The target was an odorant-binding protein from Braconidae.

Target sequence: MAKFLLSFVNILLLVAYVQSGPVPEEFLDVQPTIRATCVKESGIPSEDLVNKAAKGEFTDDPQLKCYLKCIFDQFRLVSKRGINFDAMLALSPPSMKESATKMIKECRETKGKEGDLCDLSYEVTKCLYNSNPETYFIL

Starting nanobody (VHH), numbered sequentially along the chain: EVQLVESGGGLVQPGRSLTLSCAASGFPFSSFMMGWYRQAPGKQRELVAAILGDKPSYADSVKGRFTISRDNAKNSIYLQMNSLRPEDTALYYCAAFKLREGLRRYWGQGTQVTVSS

Every structure and every effect on binding described here was predicted by computation, and none was measured.

## Mutant 1: M33L

Met33, in the binder's CDR1, lay against target Val30 and Thr33 and was replaced with leucine. The mutant ranked lower, so the starting design remained the template for further substitutions.

No reliable pose emerged, leaving no new contacts to inspect. Both side chains are hydrophobic, but the longer, unbranched methionine may have followed the helix surface more easily.

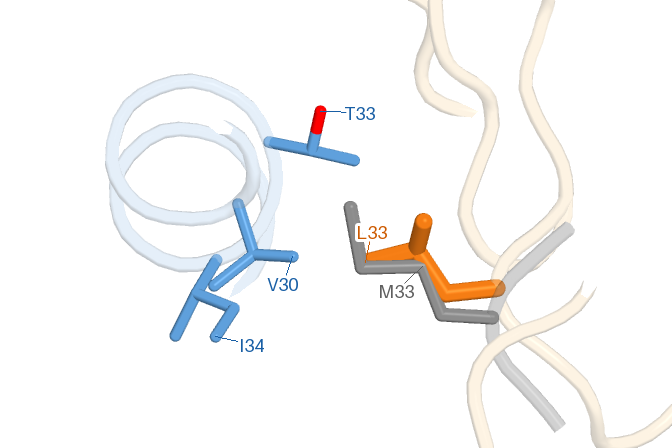
M33L beside target Val30, Thr33 and Ile34, with the old side chain in gray, the new one in orange and target residues in blue. Throughout, dashed lines are the polar contacts of just the one model drawn; a bond that most other predictions lack is treated as absent in the text.

## Mutant 2: R100W

Tryptophan replaced CDR3 Arg100, which rested against target Arg76 and brought two positive charges close together. The substitution was expected to enhance affinity, and this mutant became the template.

Trp100 kept the contact with Arg76 and added one with target Phe75, while binder Leu103 lost touch with target Val30. The gain probably came from relieving the repulsion and offering the arginine a broad aromatic face.

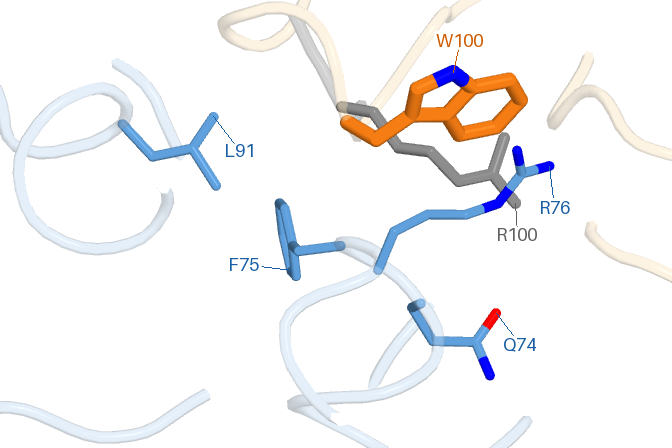
R100W with target Gln74, Phe75, Arg76 and Leu91.

## Mutant 3: F97I

Phe97 of CDR3, which sat against target Val30, was changed to isoleucine. The modelled interface improved, and F97I was carried forward.

Ile97 only grazed Val30. Nearby, binder Met33 reached target Ile34 and binder Leu103 returned to Val30, although binder Ser57 lost a hydrogen bond to target Thr33. A smaller side chain may have let its neighbours settle closer to the helix.

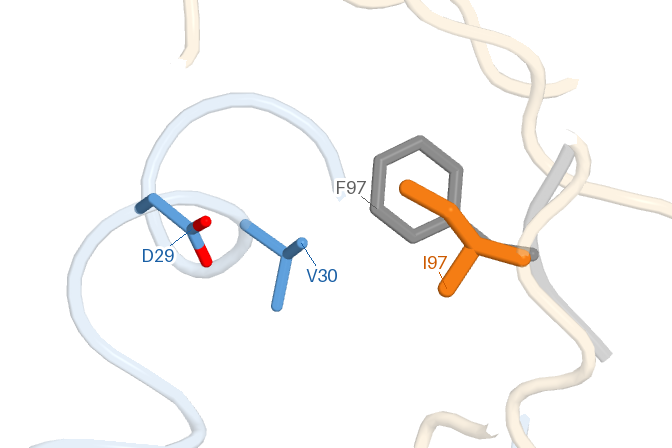
F97I near target Asp29 and Val30.

## Mutant 4: S57G

This substitution removed the side chain of CDR2 Ser57, which touched target Pro32 and Thr33. The ranking hardly moved, and the template kept its serine.

Gly57 formed a backbone hydrogen bond to Thr33, while binder Leu103 lost contact with target Phe75. The serine side chain apparently offered little that the backbone could not make up.

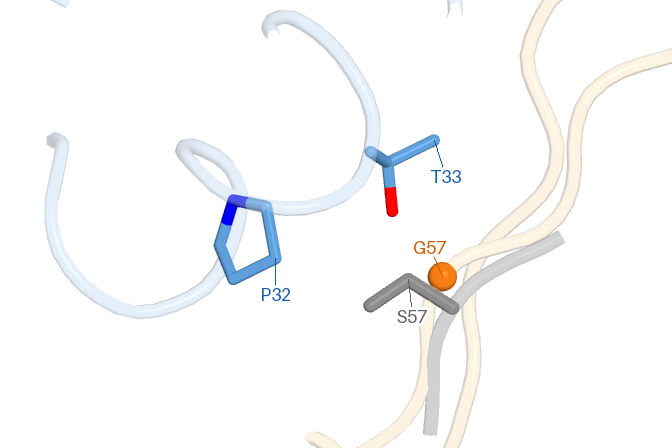
S57G alongside target Pro32 and Thr33.

## Mutant 5: E101G

Glu101 in CDR3 made only glancing contact with target Leu91 and was replaced with glycine. The result was a better predicted binder and became the new template.

Gly101 had no persistent contact with the target. Binder Tyr37 gained packing against target Asp29, as did binder Ile97 against target Val30. However, binder Trp100 and Leu103 both left target Phe75, and Leu103 also left Val30. These mixed shifts did not clearly explain the gain, though removing a charge near a hydrophobic residue or freeing the loop may have contributed.

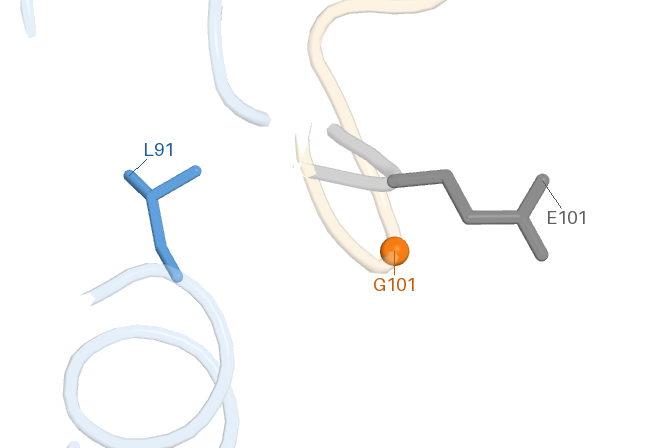
E101G near target Leu91.

## Mutant 6: L99D

Aspartate was put in place of CDR3 Leu99, which nestled among target Ile34, Gln74 and Phe75. This was expected to reduce affinity sharply, and the template was left as it was.

The mutant could not be placed on the target with confidence. A carboxylate is costly to strip of water, and this largely nonpolar patch probably offered little in return.

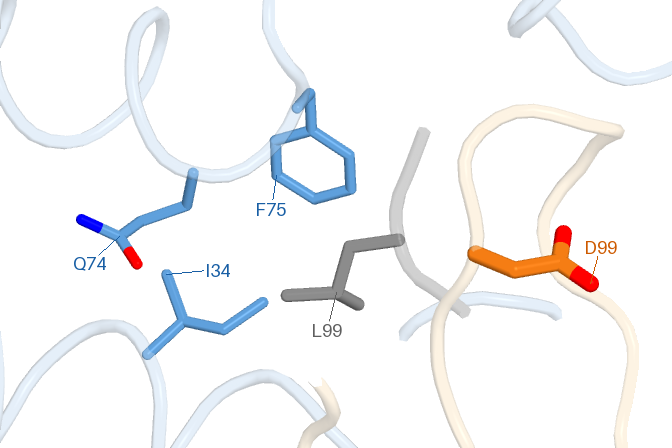
L99D laid onto the template's pose, with target Ile34, Gln74 and Phe75.

## Mutant 7: L52Y

CDR2 Leu52, in contact with target Ile34, Thr37 and Gln74, was exchanged for tyrosine. The modelled interface deteriorated, so leucine stayed.

Of those partners, Tyr52 held only Gln74. Binder Ala50 also parted from target Thr33, and binder Lys55 from Thr37. The ring was probably too large for the space and eased the neighbouring CDR2 residues off the helix.

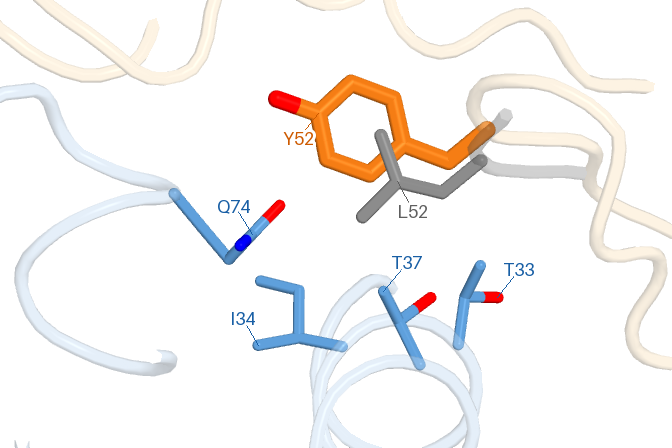
L52Y among target Thr33, Ile34, Thr37 and Gln74.

## Mutant 8: I51V

Ile51 of CDR2, which just brushed target Thr33, was shortened to valine. Predicted binding was essentially unchanged, and the substitution was not adopted.

Val51 made the same faint contact, suggesting that the missing carbon had little role at the interface.

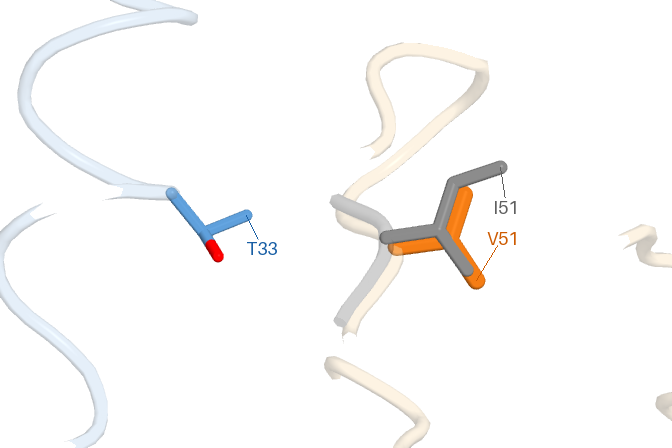
I51V next to target Thr33.

## Mutant 9: L99I

CDR3 Leu99 was swapped for its isomer isoleucine at the patch formed by target Ile34, Gln74 and Phe75. This mutant was a poorer predicted binder than the template and was set aside.

Ile99 touched Gln74 alone. Binder Leu52 lost its own contact with Gln74, although binder Trp100 regained Phe75. Hydrophobicity alone seemed insufficient here: leucine branches farther from the backbone, which probably let it reach Ile34 and Phe75.

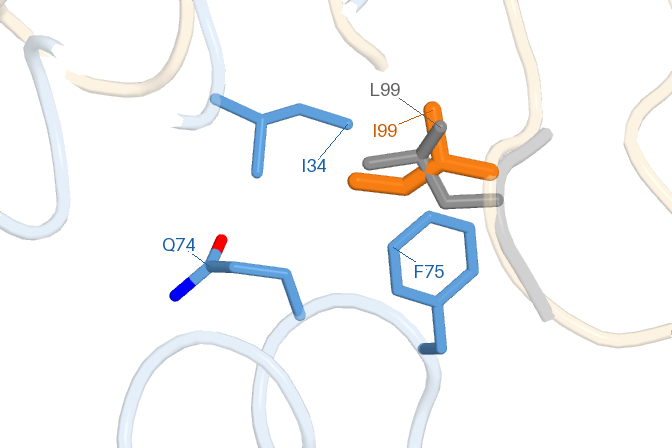
L99I with target Ile34, Gln74 and Phe75.

## Mutant 10: R105T

Threonine replaced CDR3 Arg105, which formed a salt bridge with target Asp29 and a hydrogen bond to the backbone of target Glu26. The mutant ranked far lower, and arginine was retained.

The prediction gave no trustworthy pose. Short and uncharged, threonine could not supply the salt bridge and was unlikely to reach the Glu26 backbone.

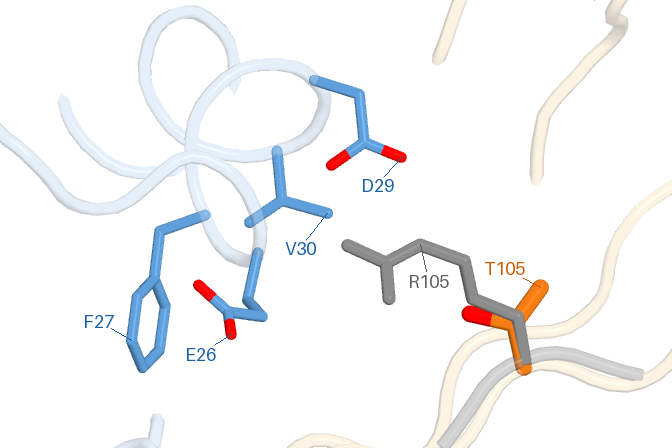
R105T superimposed on the template's pose, with target Glu26, Phe27, Asp29 and Val30.

## Mutant 11: W100E

The template's Trp100, lying against target Arg76, was changed to glutamate. The substitution was expected to hurt binding and was not kept.

Glu100 still touched Arg76 but formed no salt bridge despite its opposite charge. Since tryptophan outranked both arginine and glutamate, this CDR3 position seemed to benefit more from an aromatic surface than from either charge.

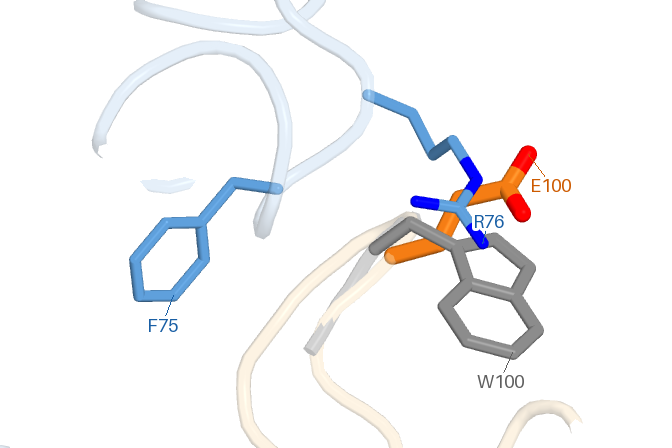
W100E beside target Phe75 and Arg76.

## Mutant 12: S57I

Ser57 in CDR2, whose partner in this template was target Thr33, became isoleucine. The mutant ranked lower, leaving the template unchanged.

Ile57 also touched Thr33, so the contacts did not explain the drop. Given that glycine had been tolerated, the position may have been ill suited to a bulkier, branched hydrophobic group.

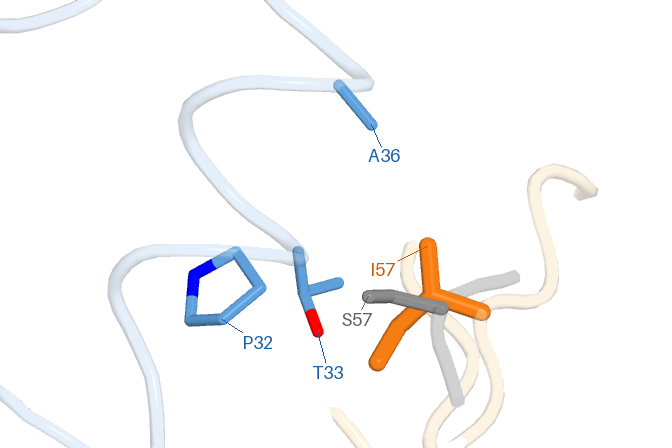
S57I near target Pro32, Thr33 and Ala36.

## Mutant 13: I97W

Tryptophan was introduced at CDR3 Ile97, which rested on target Val30. The modelled interface deteriorated severely, and isoleucine remained in the template.

Trp97 still met Val30, but binder Met33 lost target Ile34, and binder Arg105 lost its hydrogen bond to the backbone of target Glu26. Isoleucine had now outranked two aromatic residues here, suggesting that a large ring propped the surfaces apart.

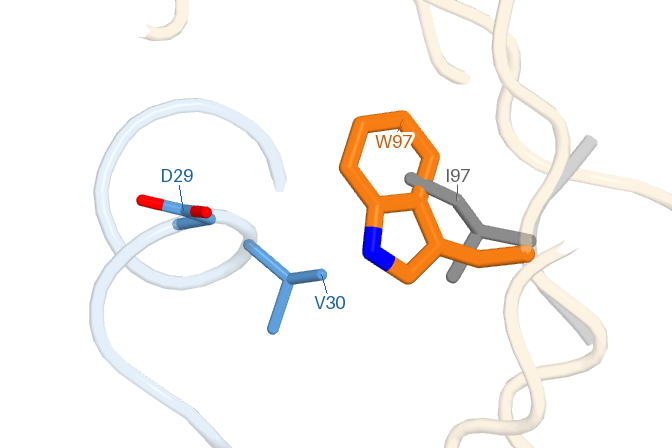
I97W with target Asp29 and Val30.

## Mutant 14: L52D

CDR2 Leu52, which spanned target Ile34, Thr37 and Gln74, was replaced with aspartate. A much poorer predicted binder resulted, and it was not carried forward.

Asp52 traded that packing for a hydrogen bond to Thr37, and binder Lys55 gained a salt bridge with target Glu41. The new polar bonds apparently could not repay the lost nonpolar contact. Together with L52Y, this pointed to a need for a medium-sized hydrophobic side chain.

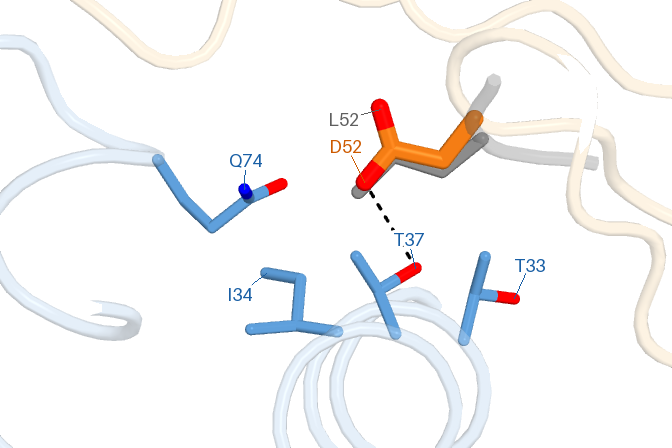
L52D among target Thr33, Ile34, Thr37 and Gln74.

## Mutant 15: G102V

Valine took the place of CDR3 Gly102, which skimmed target Leu91. It was expected neither to help nor to hurt appreciably, and the template kept glycine.

Val102 lightly touched target Ala90 and Leu91, and binder Leu103 picked up target Glu26. These contacts were probably too peripheral to matter.

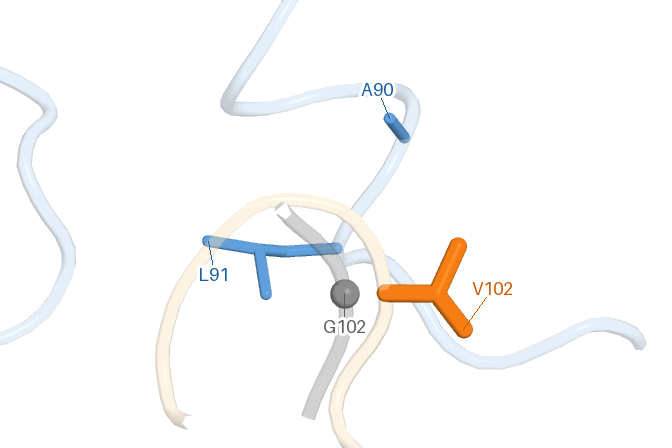
G102V beside target Ala90 and Leu91.

## Mutant 16: R105K

CDR3 Arg105, the partner of target Asp29 and the Glu26 backbone, was changed to lysine. The substitution was expected to reduce affinity, so arginine stayed.

Lys105 preserved the salt bridge but not the backbone hydrogen bond. The penalty was milder than with threonine, suggesting that charge did part of the job, while arginine's forked guanidinium group could serve both partners at once.

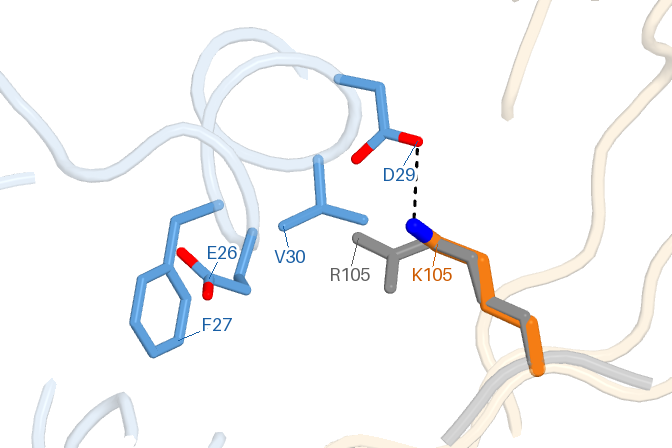
R105K with target Glu26, Phe27, Asp29 and Val30.

## Mutant 17: K55T

Lys55 of CDR2 lay along target Ala36 and Thr37 and was replaced with threonine. This mutant ranked higher and took over as the template.

Thr55 touched the same residues, so the contacts left the gain unexplained. Possibly the shorter side chain gave up less freedom on binding, or losing a positive charge near target Lys40 helped.

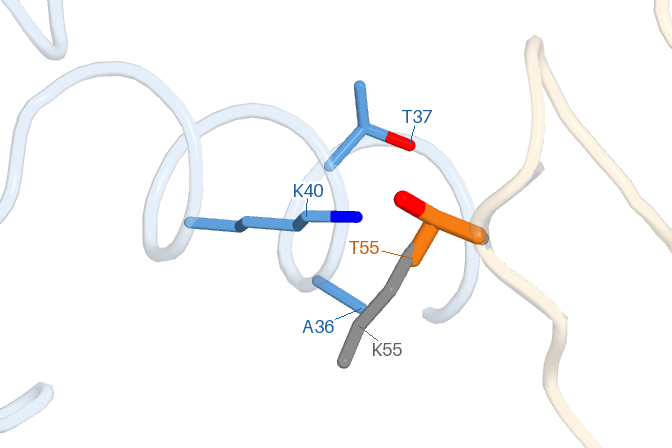
K55T near target Ala36, Thr37 and Lys40.

## Mutant 18: D54N

CDR2 Asp54, salt-bridged to target Lys40, was changed to its neutral counterpart asparagine. The mutant ranked about level with the template, which was retained.

Asn54 made only marginal contact with Lys40. The salt bridge seemed to add little, as is common for ion pairs exposed to water.

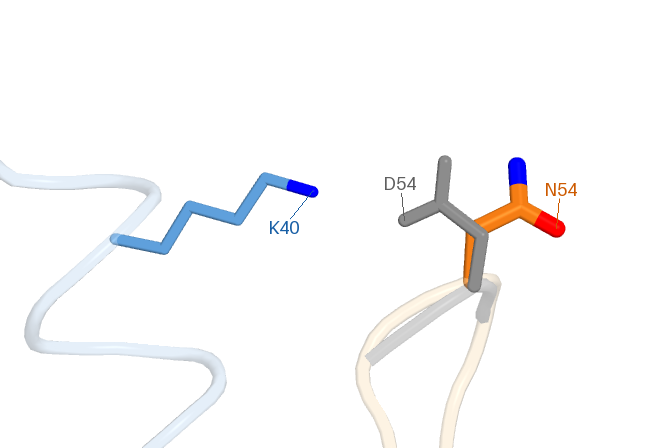
D54N next to target Lys40.

## The final design

The best design was mutant 17, which carried K55T, F97I, R100W and E101G. It ranked far higher than the starting nanobody, and its interface was predicted with confidence.

Final sequence: EVQLVESGGGLVQPGRSLTLSCAASGFPFSSFMMGWYRQAPGKQRELVAAILGDTPSYADSVKGRFTISRDNAKNSIYLQMNSLRPEDTALYYCAAIKLWGGLRRYWGQGTQVTVSS

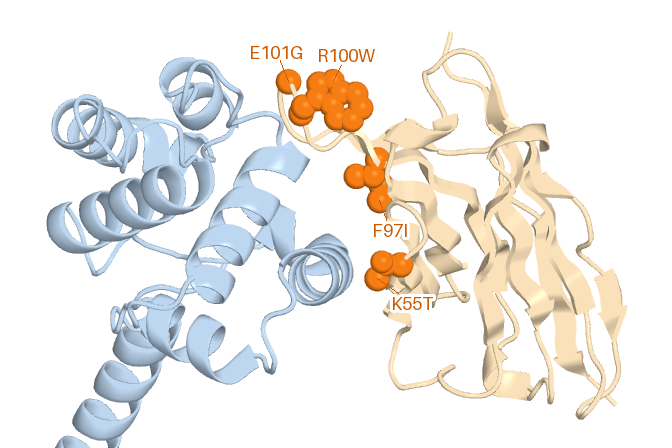
The whole final complex, with the target in pale blue, the binder in pale orange and the side chains that differ from the start as orange spheres.

## What the target wants from a binder

The predictions favored a closely fitted hydrophobic centre over target Val30, Thr33, Ile34, Thr37, Gln74 and Phe75. On the binder, this meant methionine at 33, leucine at 52 and 99, and a compact isoleucine at 97. Shape mattered, since even M33L and L99I ranked lower.

Beside this centre, the predictions favored binder Arg105 as a polar anchor to target Asp29 and the Glu26 backbone. Binder framework residues Tyr37 and Leu47 also met Asp29, though neither was varied. Elsewhere on the binder, the preferred residues were tryptophan at 100, facing target Arg76, along with glycine at 101, threonine at 55 and something small at 57. Positions 51, 54 and 102 each tolerated the one substitution tried.

The changes to avoid in the binder, by these predictions, were aspartate in place of either central leucine, aromatic bulk at 52 or 97, a charged residue at 100, and loss of the arginine at 105.